# Fitting a minibinder to glutaredoxin-1

The starting design was a helical minibinder of 70 residues, set against glutaredoxin-1 from Protostomia. Its third helix lay along the target, with its first helix alongside. All structures here were computed rather than measured, so every effect on binding is a prediction.

Target sequence: MNSKAFVDGLIKSNKVVVFSKSYCPYCHKAKAALETQNLKPGAMEWLEIENRPDCNEIQDYLQSITGGRSVPRVFINQKFFGGGDDTAAAAKNGKLAQLLKEAGAV

Starting design: DEVDRFWKELLRMAMGGDPKDLKKLLREITRKFGEMERKVRGDPEKRARVKDLKKKMKDIMLFRAEEAAR

The predicted pose of the binder on its target:
Amino acid sequence: MNSKAFVDGLIKSNKVVVFSKSYCPYCHKAKAALETQNLKPGAMEWLEIENRPDCNEIQDYLQSITGGRSVPRVFINQKFFGGGDDTAAAAKNGKLAQLLKEAGAV
Amino acid sequence: DEVDRFWKELLRMAMGGDPKDLKKLLREITRKFGEMERKVRGDPEKRARVKDLKKKMKDIMLFRAEEAAR
Repeated sequence: MNSKAFVDGLIKSNKVVVFSKSYCPYCHKAKAALETQNLKPGAMEWLEIENRPDCNEIQDYLQSITGGRSVPRVFINQKFFGGGDDTAAAAKNGKLAQLLKEAGAV
Repeated sequence: DEVDRFWKELLRMAMGGDPKDLKKLLREITRKFGEMERKVRGDPEKRARVKDLKKKMKDIMLFRAEEAAR
């Protein structure tokens, strides 16, 4: 239960939240895409979970609310947006910029 | 060192192009780990590093498996 409250709290409190593992190339892909976007200071919470004692519980909860437990899991404006490939594609086609503007993150 | 170069090669394999057959990619990655595990079996520090990298690769390949299922 602590993992549900923790994850929900991050998503509620931040315009962009990314759950990540530092060694994952798909997480690097999402980060590169987001870094093209001139985010406001403090708009994004980037959480590396691989060394957390609650890592599996976080991933289990993410699976229940997003349909997948792999990382990255990118949330924008309190809604699950997608993974690394989704985020990179959205950066290229302008959708990411639109969503970030709507969230007040840029 | 050889474990670092091995990891970089495997990351390139896991991220390289959209392979037509995930089973082939998984078999090749598994084969590469077997080769490195044999090469380093006399070195406890390197064995531990390779074991850790194997766990990390499983997480990375989970994303590929989830994409294949969509």

From the binder's first helix, Leu11 and Met15 rested on target Pro25, and Met15 also reached Tyr26. Along the third helix, Lys56 and Asp59 met target Tyr23, Ile60 touched Pro25, and Phe63 and Arg64 lay against Tyr26. Binder Leu62 and Glu66 faced the target loop around Ser70. At the far end, binder Glu67 sat near the similarly charged Asp85, while binder Arg70 formed a salt bridge with Asp86.

Each mutant was compared with the parent sequence, meaning the best design up to that point.

## 1. Positions 60 and 63

The first mutant had phenylalanine in place of binder Ile60 and leucine in place of Phe63. Predicted binding was weaker. Ile60 had packed against target Pro25, and Phe63 against Tyr26 and Ser70, but the mutant could not be placed reliably on the target. Both changes kept a hydrophobic side chain while altering its shape, and their effects could not be separated here.

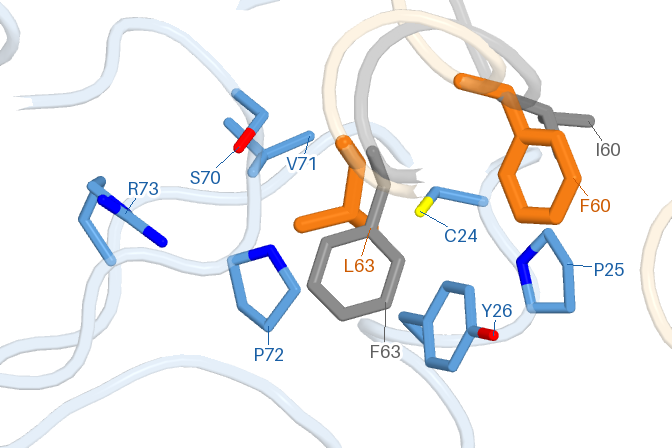
Phenylalanine in place of Ile60 and leucine in place of Phe63, with old side chains gray, new ones orange, and target residues including Pro25, Tyr26 and Ser70 blue. Throughout, dashed lines are the polar contacts of just the one model drawn; some don't hold up in repeat predictions, and the text doesn't count them.

## 2. Position 63

Arginine in place of binder Phe63 also weakened predicted binding. The ring that had rested on target Tyr26 and Ser70 became a long, charged chain, and no dependable pose emerged. Arginine is costly to shield from water, which may have made it a poor fit here.

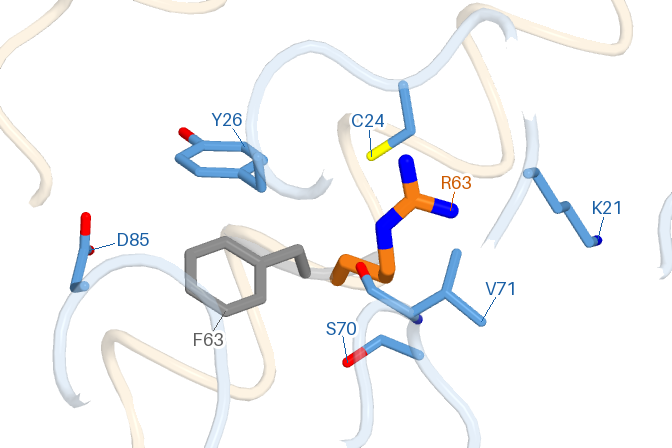
Arginine in place of Phe63, overlaid on the parent's pose near target Tyr26, Ser70 and Val71.

## 3. Position 59

With valine in place of binder Asp59, predicted binding was weaker. The aspartate had formed a salt bridge with target Lys21 and had both packed against and hydrogen-bonded to Tyr23. A valine side chain can make neither polar interaction, a likely reason why the mutant's position became uncertain.

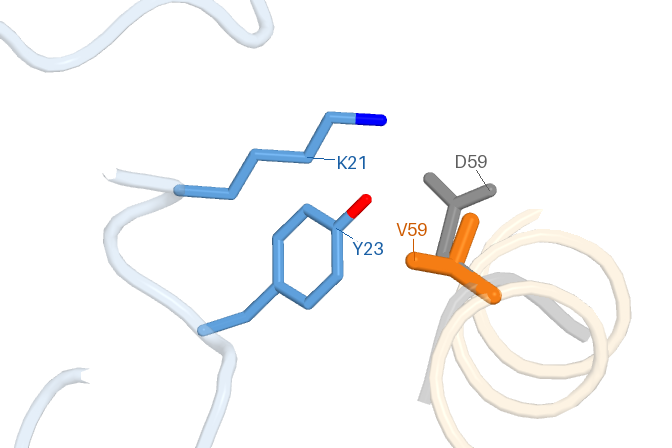
Valine in place of Asp59, overlaid on the parent's pose beside target Lys21 and Tyr23.

## 4. Positions 56 and 64

Valine in place of binder Lys56, together with tyrosine in place of Arg64, gave weaker predicted binding. The original residues had lain against target Tyr23 and Tyr26, respectively. Their flexible chains can settle along an aromatic ring, whereas valine has less reach and tyrosine needs room for its own ring. The mutant had no convincing pose, and either change could have been responsible.

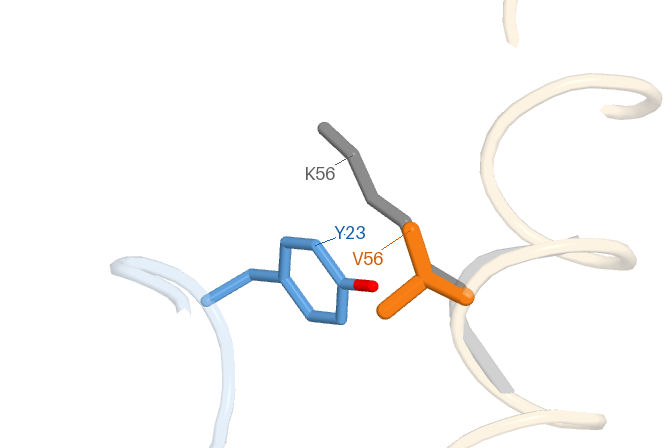
Valine in place of Lys56, overlaid on the parent's pose beside target Tyr23.

## 5. Position 59

Predicted binding was weaker with lysine in place of binder Asp59. This put a positive charge where a negative one had paired with target Lys21, and the complex could not be modelled with confidence. Since neutral valine had also fared worse, the lost aspartate interactions were the simplest shared explanation, with repulsion a possible extra cost.

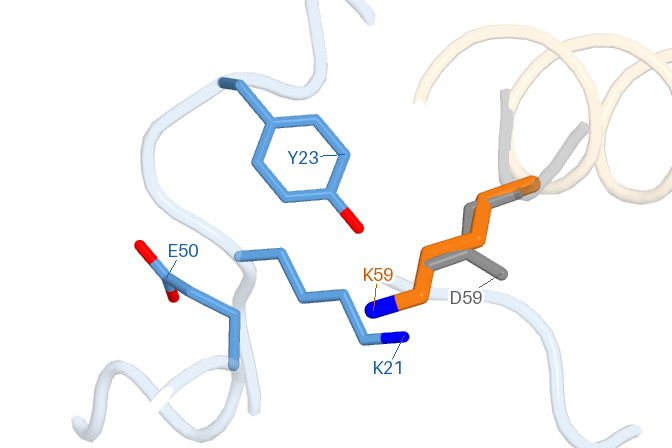
Lysine in place of Asp59, overlaid on the parent's pose near target Lys21, Tyr23 and Glu50.

## 6. Positions 14 and 70

This mutant combined proline in place of binder Ala14 with methionine in place of Arg70. Its predicted binding was weaker, and its placement unreliable. Ala14 had only grazed target Tyr26, but proline tends to disrupt a helix. Methionine, being uncharged, could not keep the salt bridge to target Asp86. Either cost, or both, might explain the result.

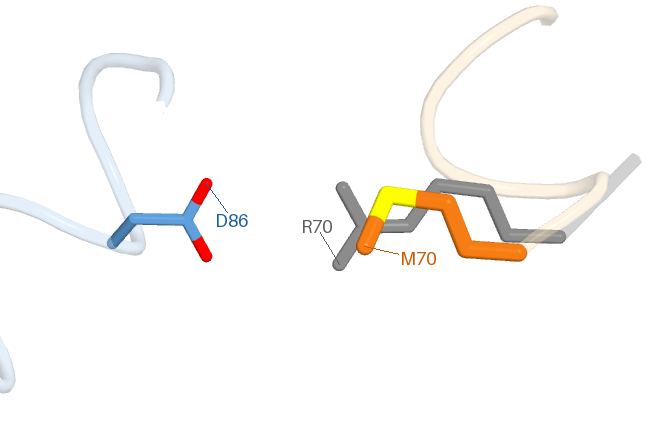
Methionine in place of Arg70, shown with target Asp86.

## 7. Position 66

Isoleucine in place of binder Glu66 led to weaker predicted binding. The glutamate had packed against target Gly68 and Ser70, hydrogen-bonded to the backbone of Arg69 and Ser70 and to the Ser70 side chain, and formed a salt bridge with Arg73. Exposed backbone amides and a nearby positive charge suit a carboxylate well. Isoleucine offered them no polar partner, which probably explained the lack of a well-defined pose.

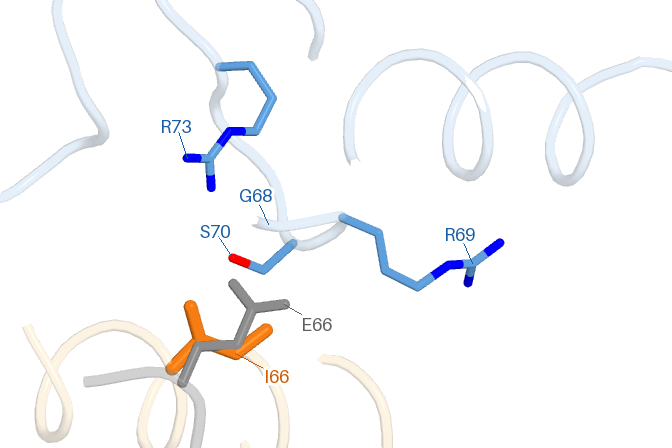
Isoleucine in place of Glu66, overlaid on the parent's pose by target Gly68, Arg69, Ser70 and Arg73.

## 8. Position 63

Leucine in place of binder Phe63, this time alone, made predicted binding weaker. No trustworthy pose was found, and leucine may simply have fitted target Tyr26 and Ser70 less well than the flat ring. This change was therefore enough to do harm, leaving the effect of phenylalanine at position 60 unknown.

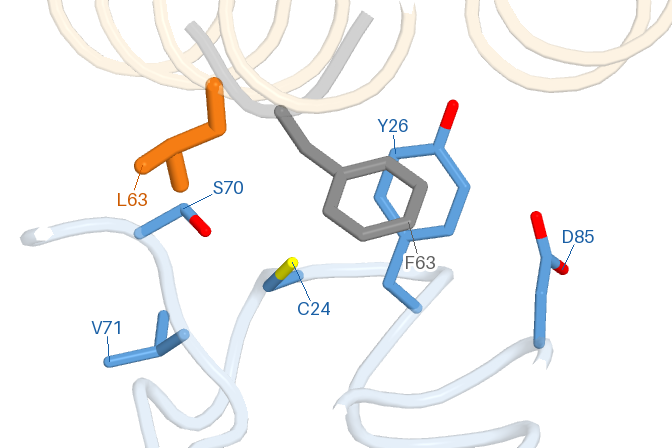
Leucine in place of Phe63, near target Tyr26, Ser70 and Val71.

## 9. Position 14

Valine in place of binder Ala14 strengthened predicted binding. Like the alanine, the valine only brushed target Tyr26, so the contacts did not account for the gain, although a little more hydrophobic surface beside the ring may have helped. This mutant became the parent sequence.

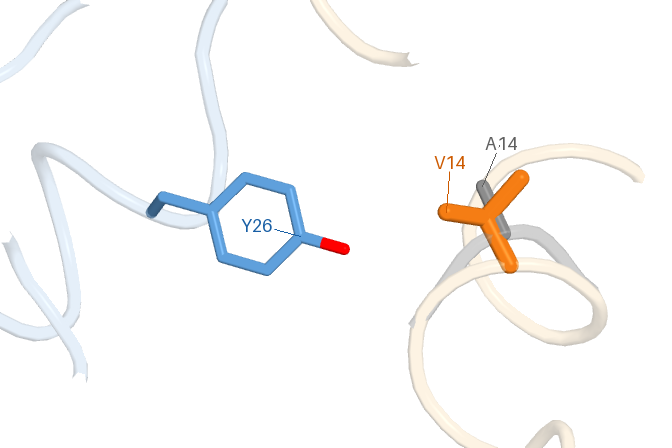
Valine in place of Ala14, beside target Tyr26.

## 10. Positions 44 and 63

With arginine in place of binder Pro44 and serine in place of Phe63, predicted binding was far stronger. Position 44, in the third helix, had no persistent contact with the target before or after. Phe63 had touched target Tyr26, Ser70 and Asp85, whereas Ser63 kept the Tyr26 contact and hydrogen-bonded to the backbone of Val71. Binder Glu67 gained packing against Tyr26 and Gly83 and a hydrogen bond to the Gly84 backbone, while Ile60 lost a contact with Tyr26.

Unlike leucine or arginine at position 63, serine may have been small enough to let the helix settle closer while supplying a well-placed hydroxyl. Removing the proline might also have steadied that helix, so neither change could be credited alone. Both were carried forward.

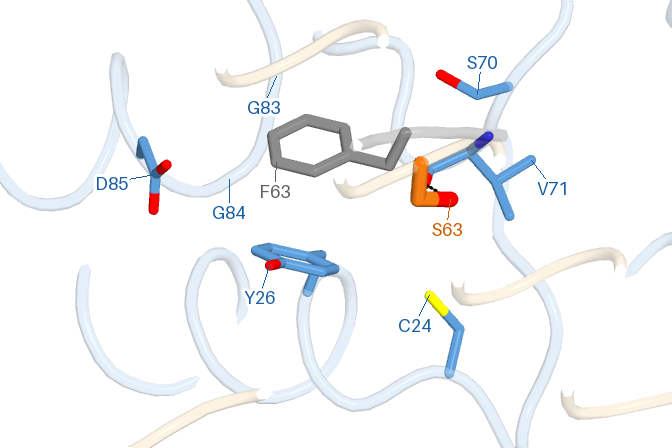
Serine in place of Phe63, among target residues including Tyr26, Val71, Gly83 and Gly84.

## 11. Positions 67 and 70

Tryptophan in place of binder Glu67 and glutamate in place of Arg70 produced weaker predicted binding. Glu67 had hydrogen-bonded to the backbone of target Gly84 and Asp85. Trp67 instead packed against Arg73 and Gly83 and hydrogen-bonded to target Ser70, while binder position 70 traded its salt bridge with Asp86 for one with Arg73.

Elsewhere, binder Leu62 lost touch with target Arg69 and Ser70, and Ser63 no longer packed on Tyr26. The pair of changes seemed to have shifted the helix, with the new contacts failing to make up for the old.

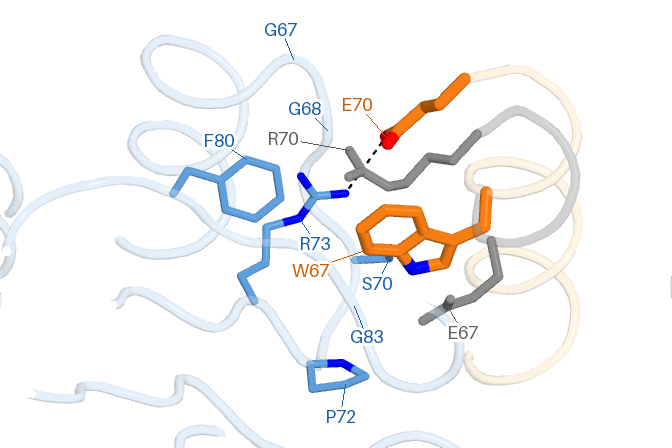
Tryptophan in place of Glu67 and glutamate in place of Arg70, near target Ser70, Arg73 and Gly83.

## 12. Position 56

Predicted binding was far weaker with tyrosine in place of binder Lys56. The lysine had packed against target Tyr23, and the mutant had no reliable pose. Two aromatic rings can stack, but only with suitable room and geometry. The flexibility or charge of lysine may have mattered, though the single lost contact did not explain so large a drop.

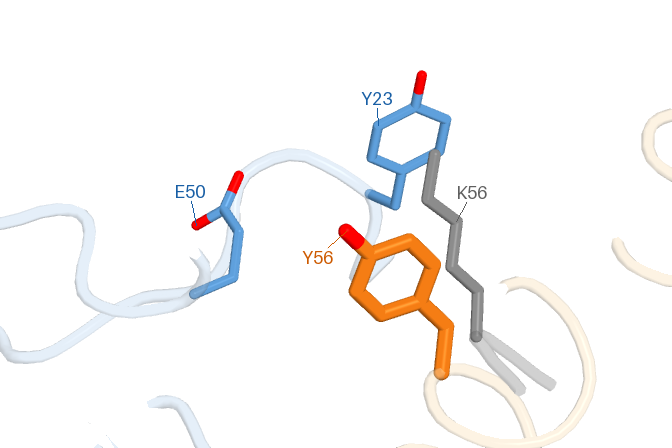
Tyrosine in place of Lys56, near target Tyr23 and Glu50.

## 13. Position 64

Alanine in place of binder Arg64 gave stronger predicted binding. The methyl group still packed against target Tyr26, and binder Val14 now packed against that ring too. Binder Glu67 also no longer sat close to the like charge of target Asp86. Trimming the long arginine may have let the helices fit more snugly around Tyr26, and alanine is a good helix former. This became the new parent sequence.

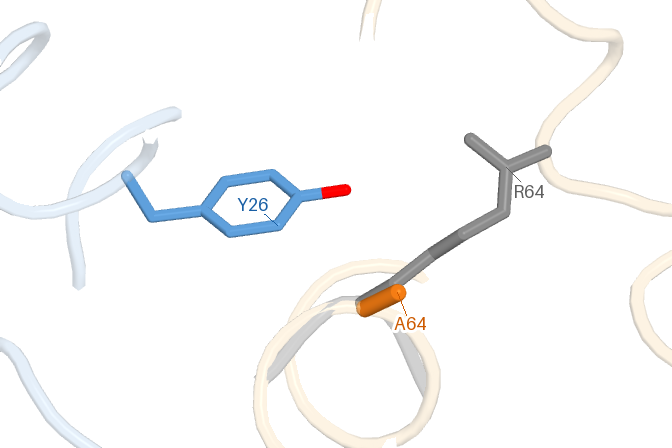
Alanine in place of Arg64, beside target Tyr26.

## 14. Position 8

Glutamate in place of binder Lys8 left predicted binding essentially unchanged. Neither side chain at this first-helix position kept contact with the target, which probably explained why reversing the charge mattered so little. The parent sequence was retained.

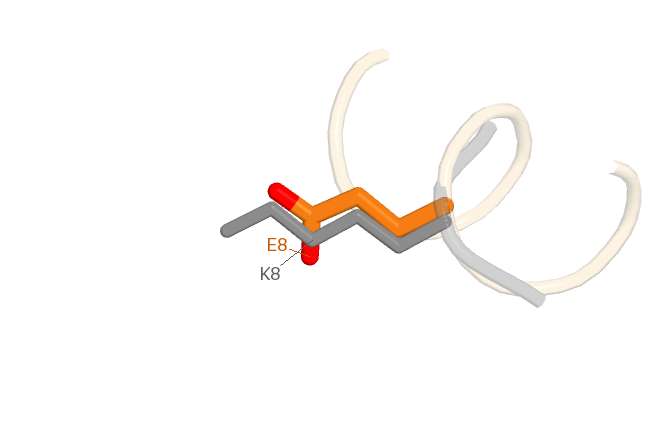
Glutamate in place of Lys8, with no target residue near enough to draw.

## 15. Positions 66 and 67

Lysine in place of binder Glu66, combined with alanine in place of Glu67, made predicted binding far weaker. The glutamates had hydrogen-bonded to separate stretches of target backbone, at Arg69 and Ser70 and at Gly84 and Asp85. Neither new side chain could accept such bonds, and lysine brought a positive charge to the position that had paired with Arg73. The mutant could not be confidently positioned, plausibly because both anchors were lost together.

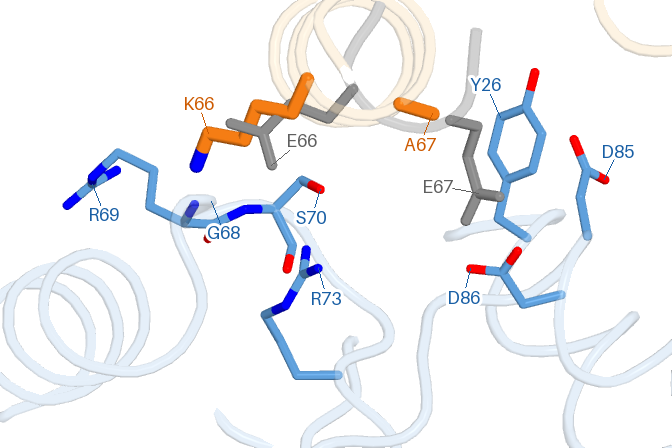
Lysine in place of Glu66 and alanine in place of Glu67, overlaid on the parent's pose near target Arg69, Ser70, Arg73 and Asp85.

## 16. Position 26

With glutamate in place of binder Leu26, predicted binding stayed about the same. This second-helix position made no lasting contact with the target in either form, and the change was not kept.

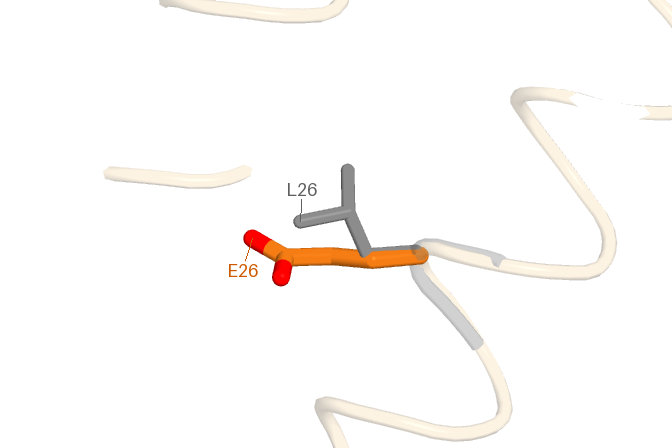
Glutamate in place of Leu26, with no target residue near enough to draw.

## What the target favored

The best design was mutant 13, which carried Val14, Arg44, Ser63 and Ala64. Its modelled interface was confident, and its predicted binding was far stronger than that of the starting design.

Final sequence: DEVDRFWKELLRMVMGGDPKDLKKLLREITRKFGEMERKVRGDREKRARVKDLKKKMKDIMLSAAEEAAR

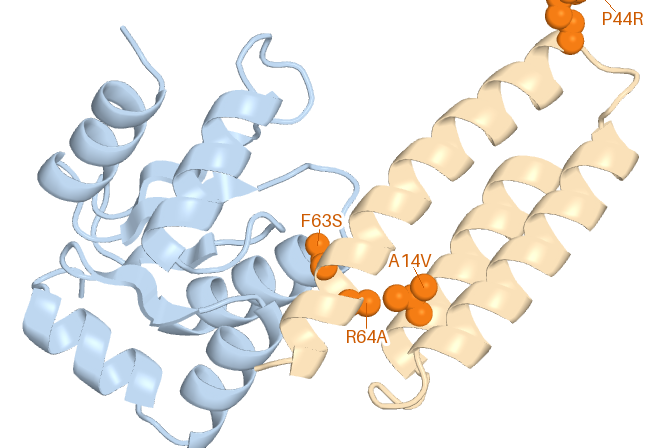
The whole final complex, with the target pale blue, the binder pale orange and the side chains that differ from the start as orange spheres.

The predictions favored compact packing around target Pro25 and Tyr26. Binder Leu11, Met15 and Ile60 supplied hydrophobic cover, with valine preferred to alanine at position 14 and alanine to arginine at 64. At position 63, a small serine reaching the Val71 backbone worked well, although it was only tried together with the removal of Pro44.

Around this patch, the predictions favored matched polar partners: binder Asp59 for target Lys21 and Tyr23, Glu66 for the Ser70 loop and Arg73, and the flexible Lys56 along Tyr23. Binder Glu67, bonded to the backbone of Gly84 and Asp85 despite the nearby negative charge, and Arg70, paired with Asp86, also appeared worth keeping, though neither was changed alone.

The changes to avoid, by these predictions, were hydrophobic or positive replacements for the acids at binder positions 59 and 66, tyrosine at 56, and leucine or arginine at 63. Adding negative charge away from the interface, at position 8 or 26, brought no predicted benefit.